Interviewer: The target is signal recognition particle 19 kDa protein from Nematostella vectensis.

Target sequence: MAVYLSDDPASKDRWVTVYPAYLNSRRTVCQGRRVPKAKAVDNPTVSEIRDICTSQNLSCELENNKFYPKESAKDVVCKGRVRIQLKNSDGTPVNADIPNRKALFCFLGEMIPKLKTRQTKTGQSDGNSSQQQAAASKKKKGKKAKGK

Starting minibinder: QSFYELLKSDEARMIYDFLVEMMEEEREKYAKMSDDEILKEFREYDPSELFERVLKEAIRRFKQKLKAENQ

Co-folded model of the target and the binder:
């Protein structure tokens, strides 16, 4: 069956895809980063990207099972992607401050540090790193003090 | 043949492809900028020596393509 490509700029076919790697300050451009390092954030997640979109009333769709194509697949924090509507049907930007992909990526990098979950600080209230069911996280955490 | 040697690594090739894509997406903007202005803008992405070498070559080829199209 042929793929239907809508002429409507607002259709999901034309939404922009954002991978966490695009915004990650730990990545080089080769590893996927698409913003200047000063505008990047440490280990952004698809949930954070979606929360920014929701707060700005940008239509988006989170896809948890899609990895950045060049991802080594070892880092669960980069799992997933978000599809985001940038244009209305008449071709104008949904948000005038975000007219294209470059502006979107930089906007996300600017806003994620402002999320309340990032501003309350590290980390003792949330076992945030416990999200990973990856083998790395289950490796002996909290290793006992070597008592001896 | 330093250009071919520069782009032998996958890392350099990916940097080059990224830079070409970025410059072509805003072609008229970069066509009006000097080489130094373009260099300054993209240097903020990655300060590494490899990135800068690939960036200089990408700028040179972008400008050569523009000249060829005006003939």
């Amino acid at each position: 069956m042929a793929v239907y490509l809508s002429d409507d700029p607002a259709s999901k076919d034309r939404w922009v895809t954002v991978y966490p790697a695009y915004l990650n300050s730990r990545r080089t451009v080769c590893q996927g980063r698409r913003v200047p390092k000063a505008k990047a954030v440490d280990n952004p997640t698809v949930s954070e990207i979606r929360d920014i979109c929701t707060s700005q009333n940008l239509s988006c769709e989170l896809e948890n099972n899609k990895f950045y194509p060049k991802e080594s697949a070892k880092d669960v924090v980069c799992k997933g992607r978000v599809r985001i509507q940038l244009k209305n049907s008449d071709g104008t930007p949904v948000n005038a401050d975000i007219p294209n992909r470059k502006a979107l990526f930089c906007f996300l990098g600017e806003m994620i540090p402002k999320l309340k979950t990032r501003q309350t600080k590290t980390g003792q209230s949330d076992g945030n790193s416990s999200q990973q069911q990856a083998a790395a996280s289950k490796k002996k955490k909290g290793k006992k003090a070597k008592g001896k | 043949q330093s250009f071919y040697e520069l782009l032998k690594s996958d890392e350099a090739r990916m940097i080059y492809d990224f830079l070409v894509e970025m410059m072509e997406e805003e072609r008229e903007k970069y066509a009006k900028m000097s080489d130094d202005e373009i260099l300054k803008e993209f240097r903020e992405y990655d300060p590494s020596e490899l990135f800068e070498r690939v960036l200089k070559e990408a700028i040179r080829r972008f400008k050569q393509k523009l000249k060829a199209e005006n003939q």

Every structure and binding outcome discussed here is predicted by computation rather than measured.

What does K29→E do in the binder's third helix?

Designer: Predicted affinity is far higher, and this design becomes the incumbent. The binder's lysine sits close to target K102, positive against positive. Glutamate forms a salt bridge with K102 and a hydrogen bond with target N100. Other contacts shift too, but turning repulsion into attraction is the likely source of the gain.

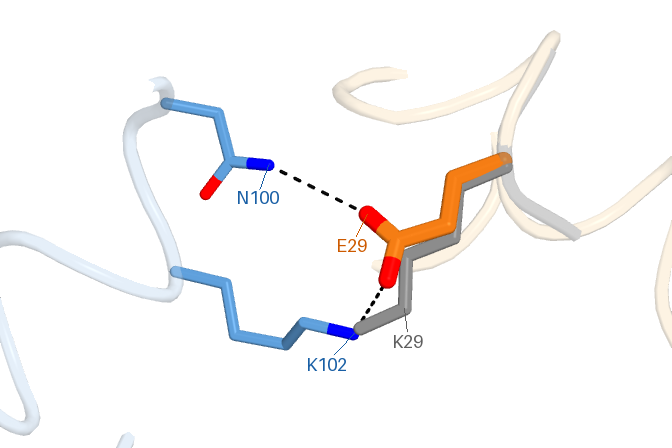
K29→E by target N100 and K102, with the old binder overlaid on the new pose, the old side chain gray, the new orange and target residues blue. Dashes in these pictures mark polar contacts in a single prediction; some don't hold up in repeat predictions, and the text doesn't count them.

Interviewer: Building on that, what about E25→R/E26→L/E29→S, running from helix 2 through a loop into helix 3?

Designer: It ranks far worse. In the incumbent, these glutamates contact the target's N100, R101 and K102, while the variant has no reliable placement. Removing acids and adding arginine beside a positive patch probably spoils the charge match, though no single mutation can be blamed.

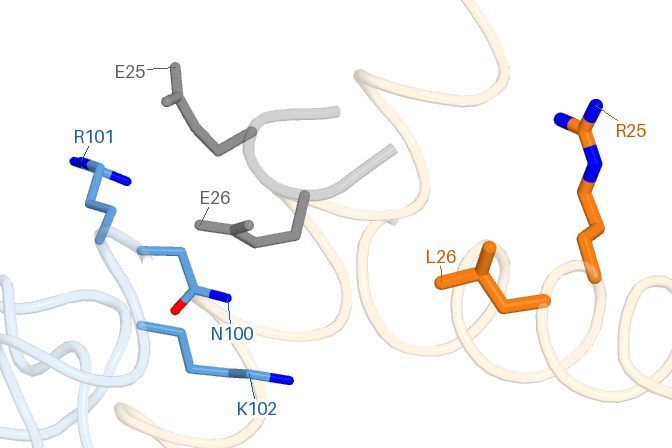
E25→R and E26→L overlaid on the earlier pose, with target N100, R101 and K102.

Interviewer: And M14→S, in helix 2?

Designer: The modelled interaction gets weaker, so methionine stays. Both side chains touch target C30, but serine is smaller and polar, and presumably offers it less nonpolar surface.

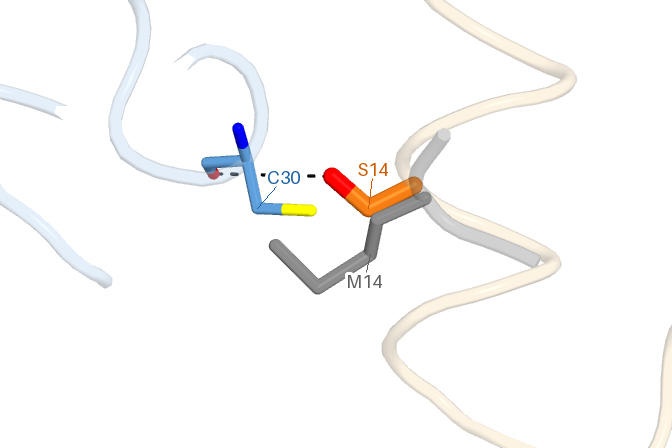
M14→S beside target C30.

Interviewer: How does E44→Q fare in helix 4?

Designer: It ranks about the same and is not carried forward. Glutamine still rests against target P36, and its backbone gains a hydrogen bond to the backbone of target K37. Elsewhere some packing appears, while binder E21 loses a salt bridge to target R34, so the changes may cancel.

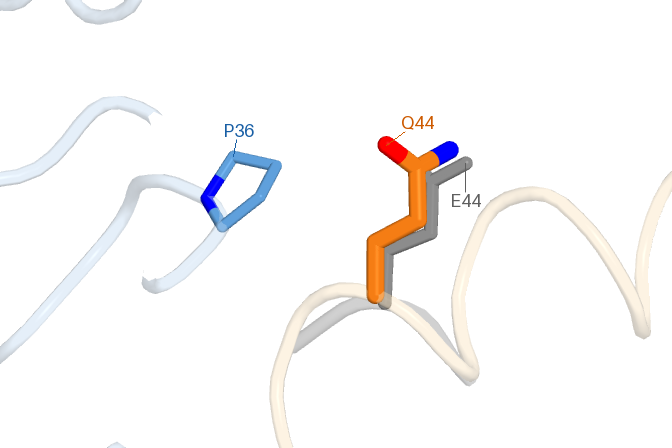
E44→Q beside target P36.

Interviewer: What comes of D17→E, in helix 2?

Designer: This design ranks better and takes over as the incumbent. Aspartate has no consistent contact with the target, whereas glutamate makes a salt bridge to target K70. The charge is unchanged, which suggests that the extra methylene group supplies the necessary reach.

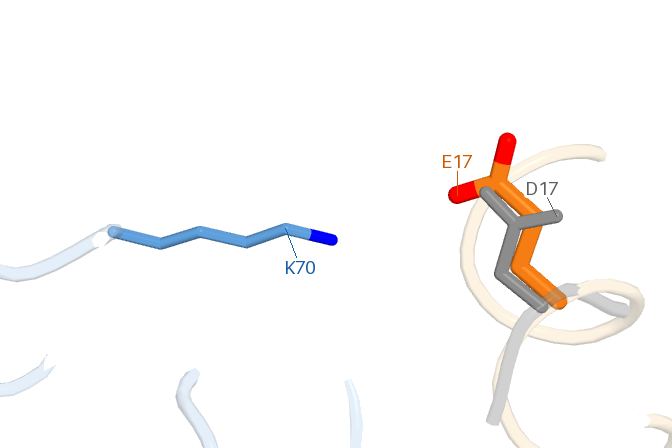
D17→E with target K70.

Interviewer: With E17 in place, what does M14→S do?

Designer: Predicted affinity is again lower. Serine keeps the contact with target C30, so the pairing alone doesn't explain the drop. Seeing it in both backgrounds supports the idea that methionine's longer, greasier side chain matters.

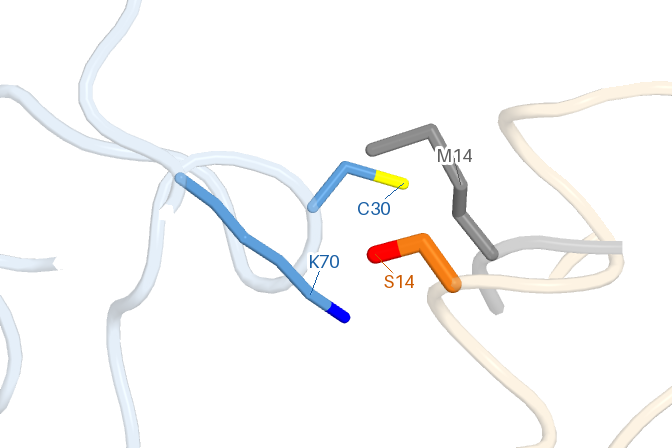
M14→S with target C30 and K70.

Interviewer: What about Y45→H, in helix 4?

Designer: By the score, it is far inferior. The tyrosine lies against target V29, R34, V35 and P36, with a backbone hydrogen bond to target R33. The histidine design cannot be placed with confidence. Its smaller, more polar ring may be unable to cover that surface.

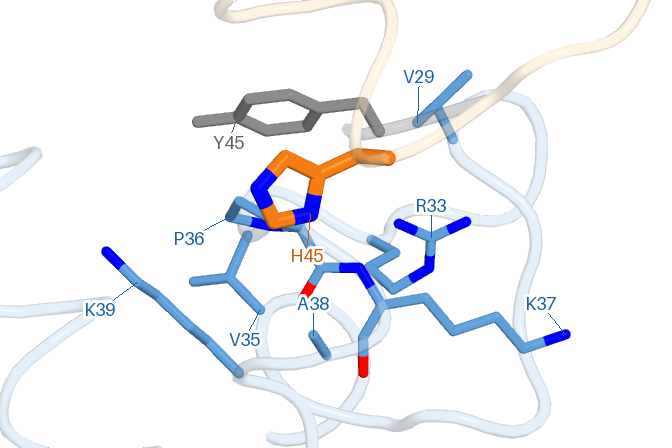
Y45→H overlaid on the earlier pose, with target V29, R33, V35, P36, K37, A38 and K39.

Interviewer: And M14→E/F18→L/E26→I, in helix 2 and the following loop?

Designer: That ranks far worse, with no dependable pose. In the incumbent, M14 touches target C30, F18 lies against target V29 and R34, and E26 hydrogen-bonds to target N100. The mutations put charge at a nonpolar contact, remove an aromatic ring and take away a polar partner. Any of these could contribute.

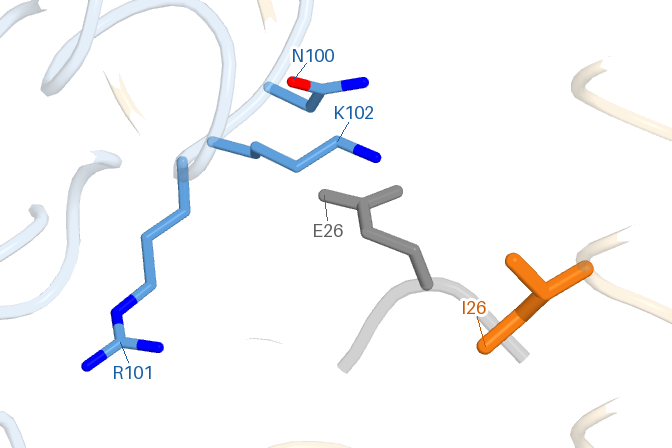
E26→I overlaid on the earlier pose, with target N100, R101 and K102.

Interviewer: How about F18→W/Y30→L/S48→D, in helix 2, helix 3 and the loop after helix 4?

Designer: Predicted affinity is far lower, and the binder's position becomes uncertain. Tryptophan needs more room than F18 beside target V29 and R34, and leucine cannot reproduce binder Y30's hydrogen bond to target K102. S48 has no stable target contact to lose, so the aspartate's part is unclear.

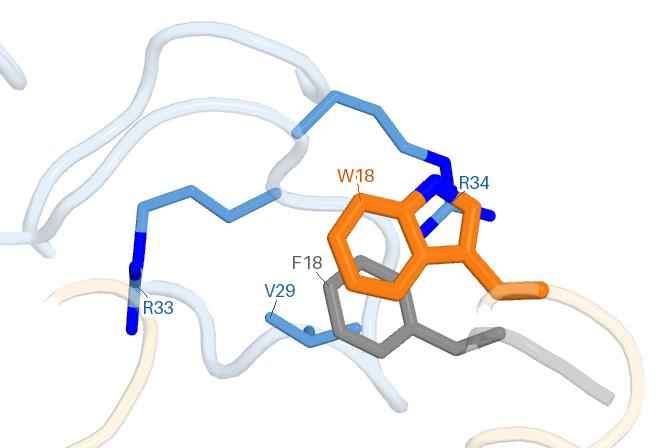
F18→W with target V29, R33 and R34.

Interviewer: What if that pair comes with a helix 4 mutation instead, as F18→W/Y30→L/E41→Q?

Designer: The modelled interaction is weaker than the incumbent's. W18 keeps contact with target V29 and hydrogen-bonds to the backbone of target R33, but no longer lies against R34. Target K102 loses its bond from binder Y30, and its salt bridge with binder E41 becomes a hydrogen bond. Binder E21's bridge to target R101 also goes. A looser hold on the positive patch is a plausible cause, though the mutations aren't separated.

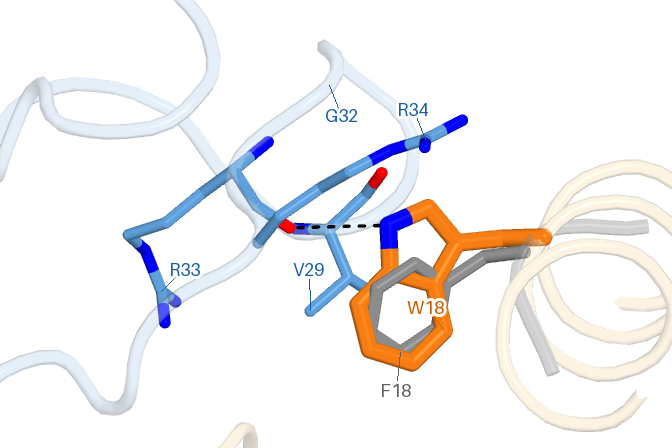
F18→W with target V29, G32, R33 and R34, the old binder overlaid on the new pose.

Interviewer: What happens with F18→L/E26→K/Y45→I?

Designer: It ranks far worse, and the binder sits differently. L18 touches target V29, R34 and V35, but I45 retains only R34 from the tyrosine's broad footprint. Binder position 26 leaves target N100 for C30. Losing both rings while adding a lysine near positive residues probably undermines the original arrangement.

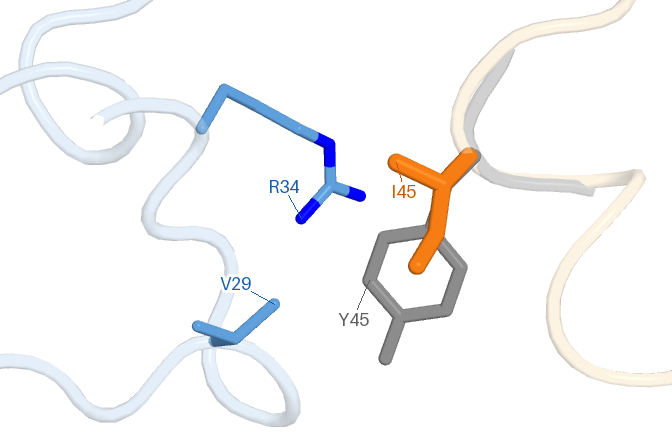
Y45→I with target V29 and R34, the old binder overlaid on the new pose.

Interviewer: And I15→N, in helix 2?

Designer: The modelled interaction gets much weaker. Isoleucine only grazes target C30, while asparagine hydrogen-bonds to its backbone, and binder E11 gains contact with it too. These contacts don't explain the loss. Perhaps isoleucine supports the binder's own fold, as asparagine is more polar and less suited to helices.

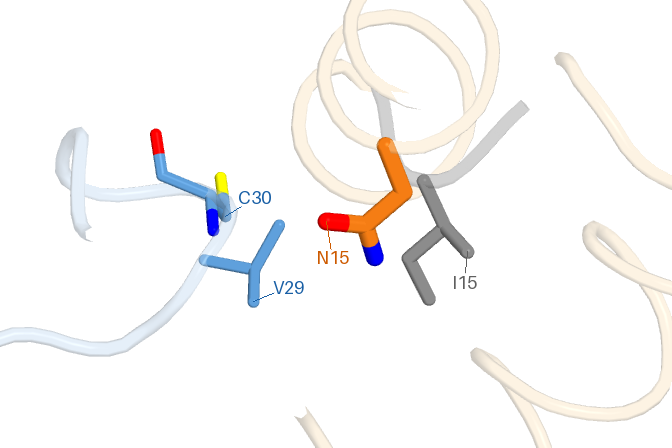
I15→N with target V29 and C30.

Interviewer: What does Y30→W do on its own?

Designer: It is far inferior by the score. The binder's tyrosine hydrogen-bonds to target K102, and with tryptophan no convincing pose emerges. Like leucine earlier, tryptophan lacks the hydroxyl, which may be what this position needs. Its bulk could also interfere.

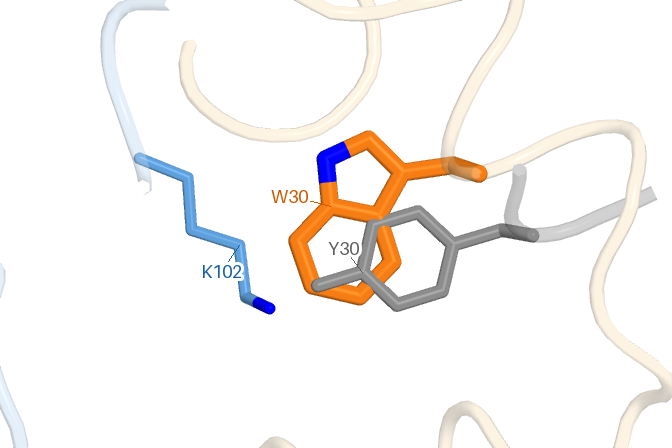
Y30→W beside target K102.

Interviewer: How about E26→N/E44→Q/P47→D, which changes two loops and helix 4?

Designer: Predicted affinity is higher, and all three mutations enter the incumbent. N26 preserves the hydrogen bond to target N100 and now leans against target K102. Q44 trades contact with target P36 for a backbone hydrogen bond to target K37. Where proline has no lasting contact, D47 forms a salt bridge with that same K37. Since E44→Q alone changes little in an earlier background, the loop mutations may matter more, but neither is isolated.

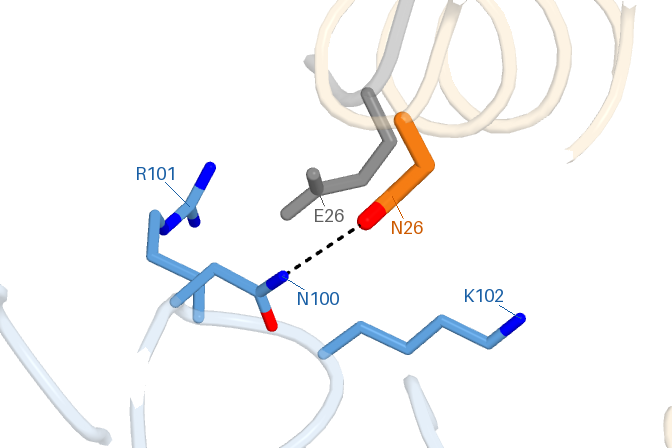
E26→N with target N100, R101 and K102.

Interviewer: From there, what about E25→Q, in helix 2?

Designer: The ranking is essentially unchanged, and E25 stays. Its salt bridge to target R101 becomes a hydrogen bond, with the side chain still lying along the arginine. Charge seems dispensable here, perhaps because binder E21 also pairs with R101.

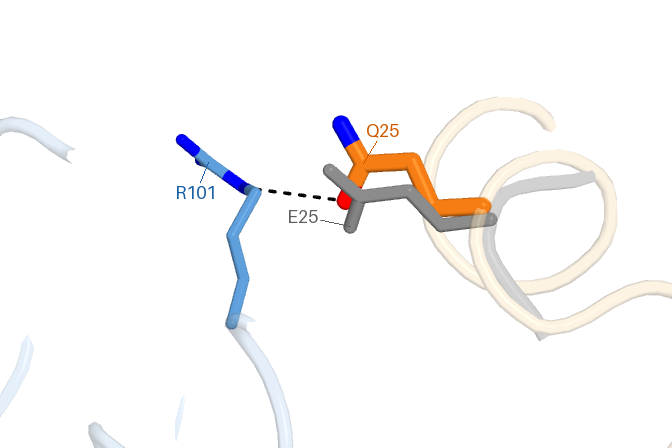
E25→Q beside target R101.

Interviewer: And E29→R, in helix 3?

Designer: Predicted affinity is much lower. The salt bridge to target K102 gives way to neighbouring positive charges, and binder N26 loses its contact with that lysine. Together with the starting K29, this points strongly to a preference for negative over positive charge at this position.

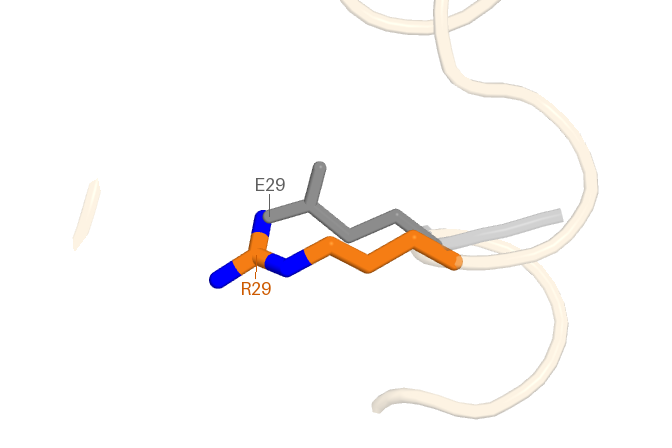
E29→R, with the old binder overlaid on the new pose and no target residue near enough to draw.

Interviewer: What does F18→D do?

Designer: The design ranks far worse and has no trustworthy pose. Phenylalanine offers a broad nonpolar face to target V29 and R34, which a short, charged aspartate cannot supply. Even beside an arginine, this site appears to need packing more than an opposite charge.

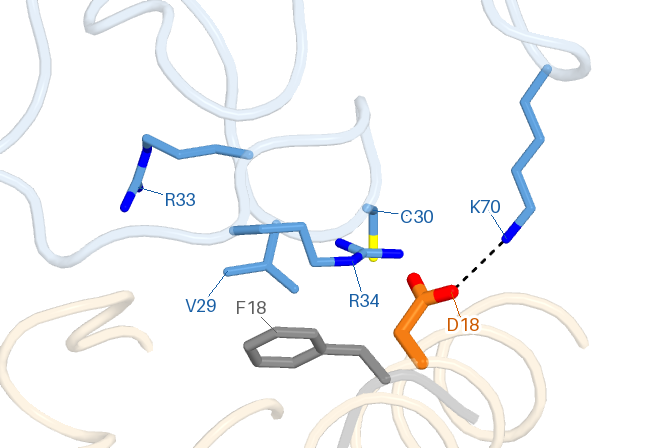
F18→D with target V29, C30, R33, R34 and K70.

Interviewer: How does E21→F/E41→Q/Q44→L fare, across helices 2 and 4?

Designer: The modelled interaction becomes far weaker. F21 touches target R101 but loses the salt bridge, and Q41 only brushes target K102, where glutamate forms a bridge. Binder N26 also slips off K102. L44 keeps the backbone bond to target K37, which needs no particular side chain. The lost charge pairs are the likeliest cause, though their shares are unknown.

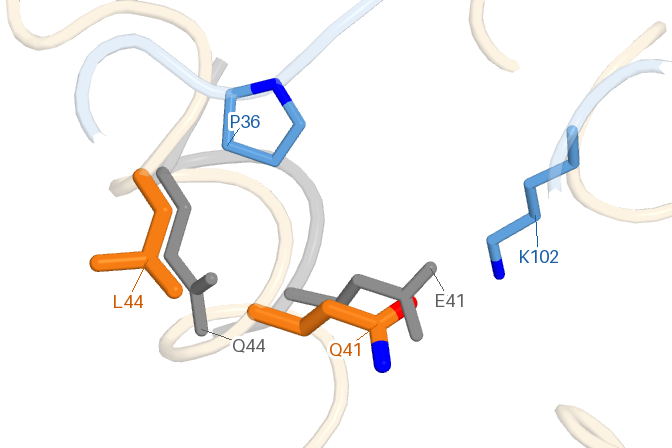
Q44→L and E41→Q with target P36 and K102.

Interviewer: And Y45→D?

Designer: It ranks far worse, leaving the incumbent in place. The tyrosine spans target R34, V35 and P36 and has its backbone bond to R33, whereas the aspartate design finds no well-defined position. As with histidine and isoleucine, the smaller side chain probably leaves too much of that loop uncovered.

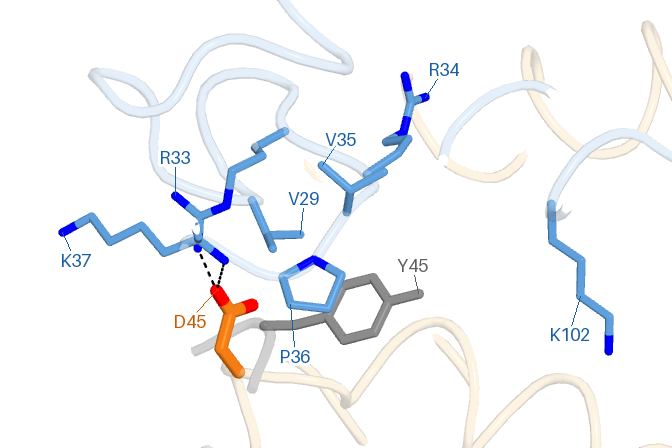
Y45→D with target V29, R33, R34, V35, P36, K37 and K102.

Interviewer: Which design is best overall?

Designer: The one carrying D17→E/E26→N/K29→E/E44→Q/P47→D. It ranks far better than the start, and its interface is predicted with confidence.

Final sequence: QSFYELLKSDEARMIYEFLVEMMEENREEYAKMSDDEILKEFRQYDDSELFERVLKEAIRRFKQKLKAENQ

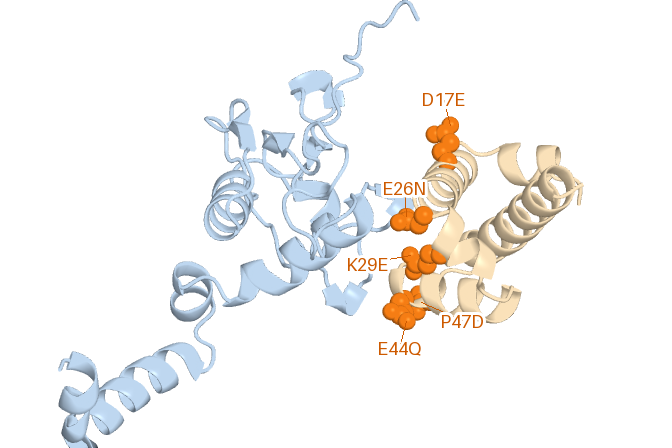
The final complex, with the target pale blue, the binder pale orange and side chains that differ from the start as orange spheres.

Interviewer: What does this target want from a binder?

Designer: The predictions favor acidic and polar side chains around target N100, R101 and K102. Binder E29 has the clearest support, joined by E41 and Y30 at K102, E21 at R101, and N26 at N100. Binder position 25 accepts glutamate or glutamine, and position 44 bonds through its backbone. Acids reaching other lysines also look useful: D47 pairs with target K37, and E17 raises predicted affinity when introduced, although its bridge to target K70 is not among the final contacts.

They also favor a nonpolar and aromatic face, with binder M14 and I15 against target C30, F18 against target V29 and R34, and Y45 across target R34 to P36. Binder E11, M22 and F51 add packing, but their preferences are untested.

They argue against positive charge at binder position 29, small polar residues at 14 and 15, replacing F18, Y30 or Y45, and removing several acids from the positive patch at once. A new hydrogen bond, as I15→N shows, is no guarantee of a stronger modelled interaction.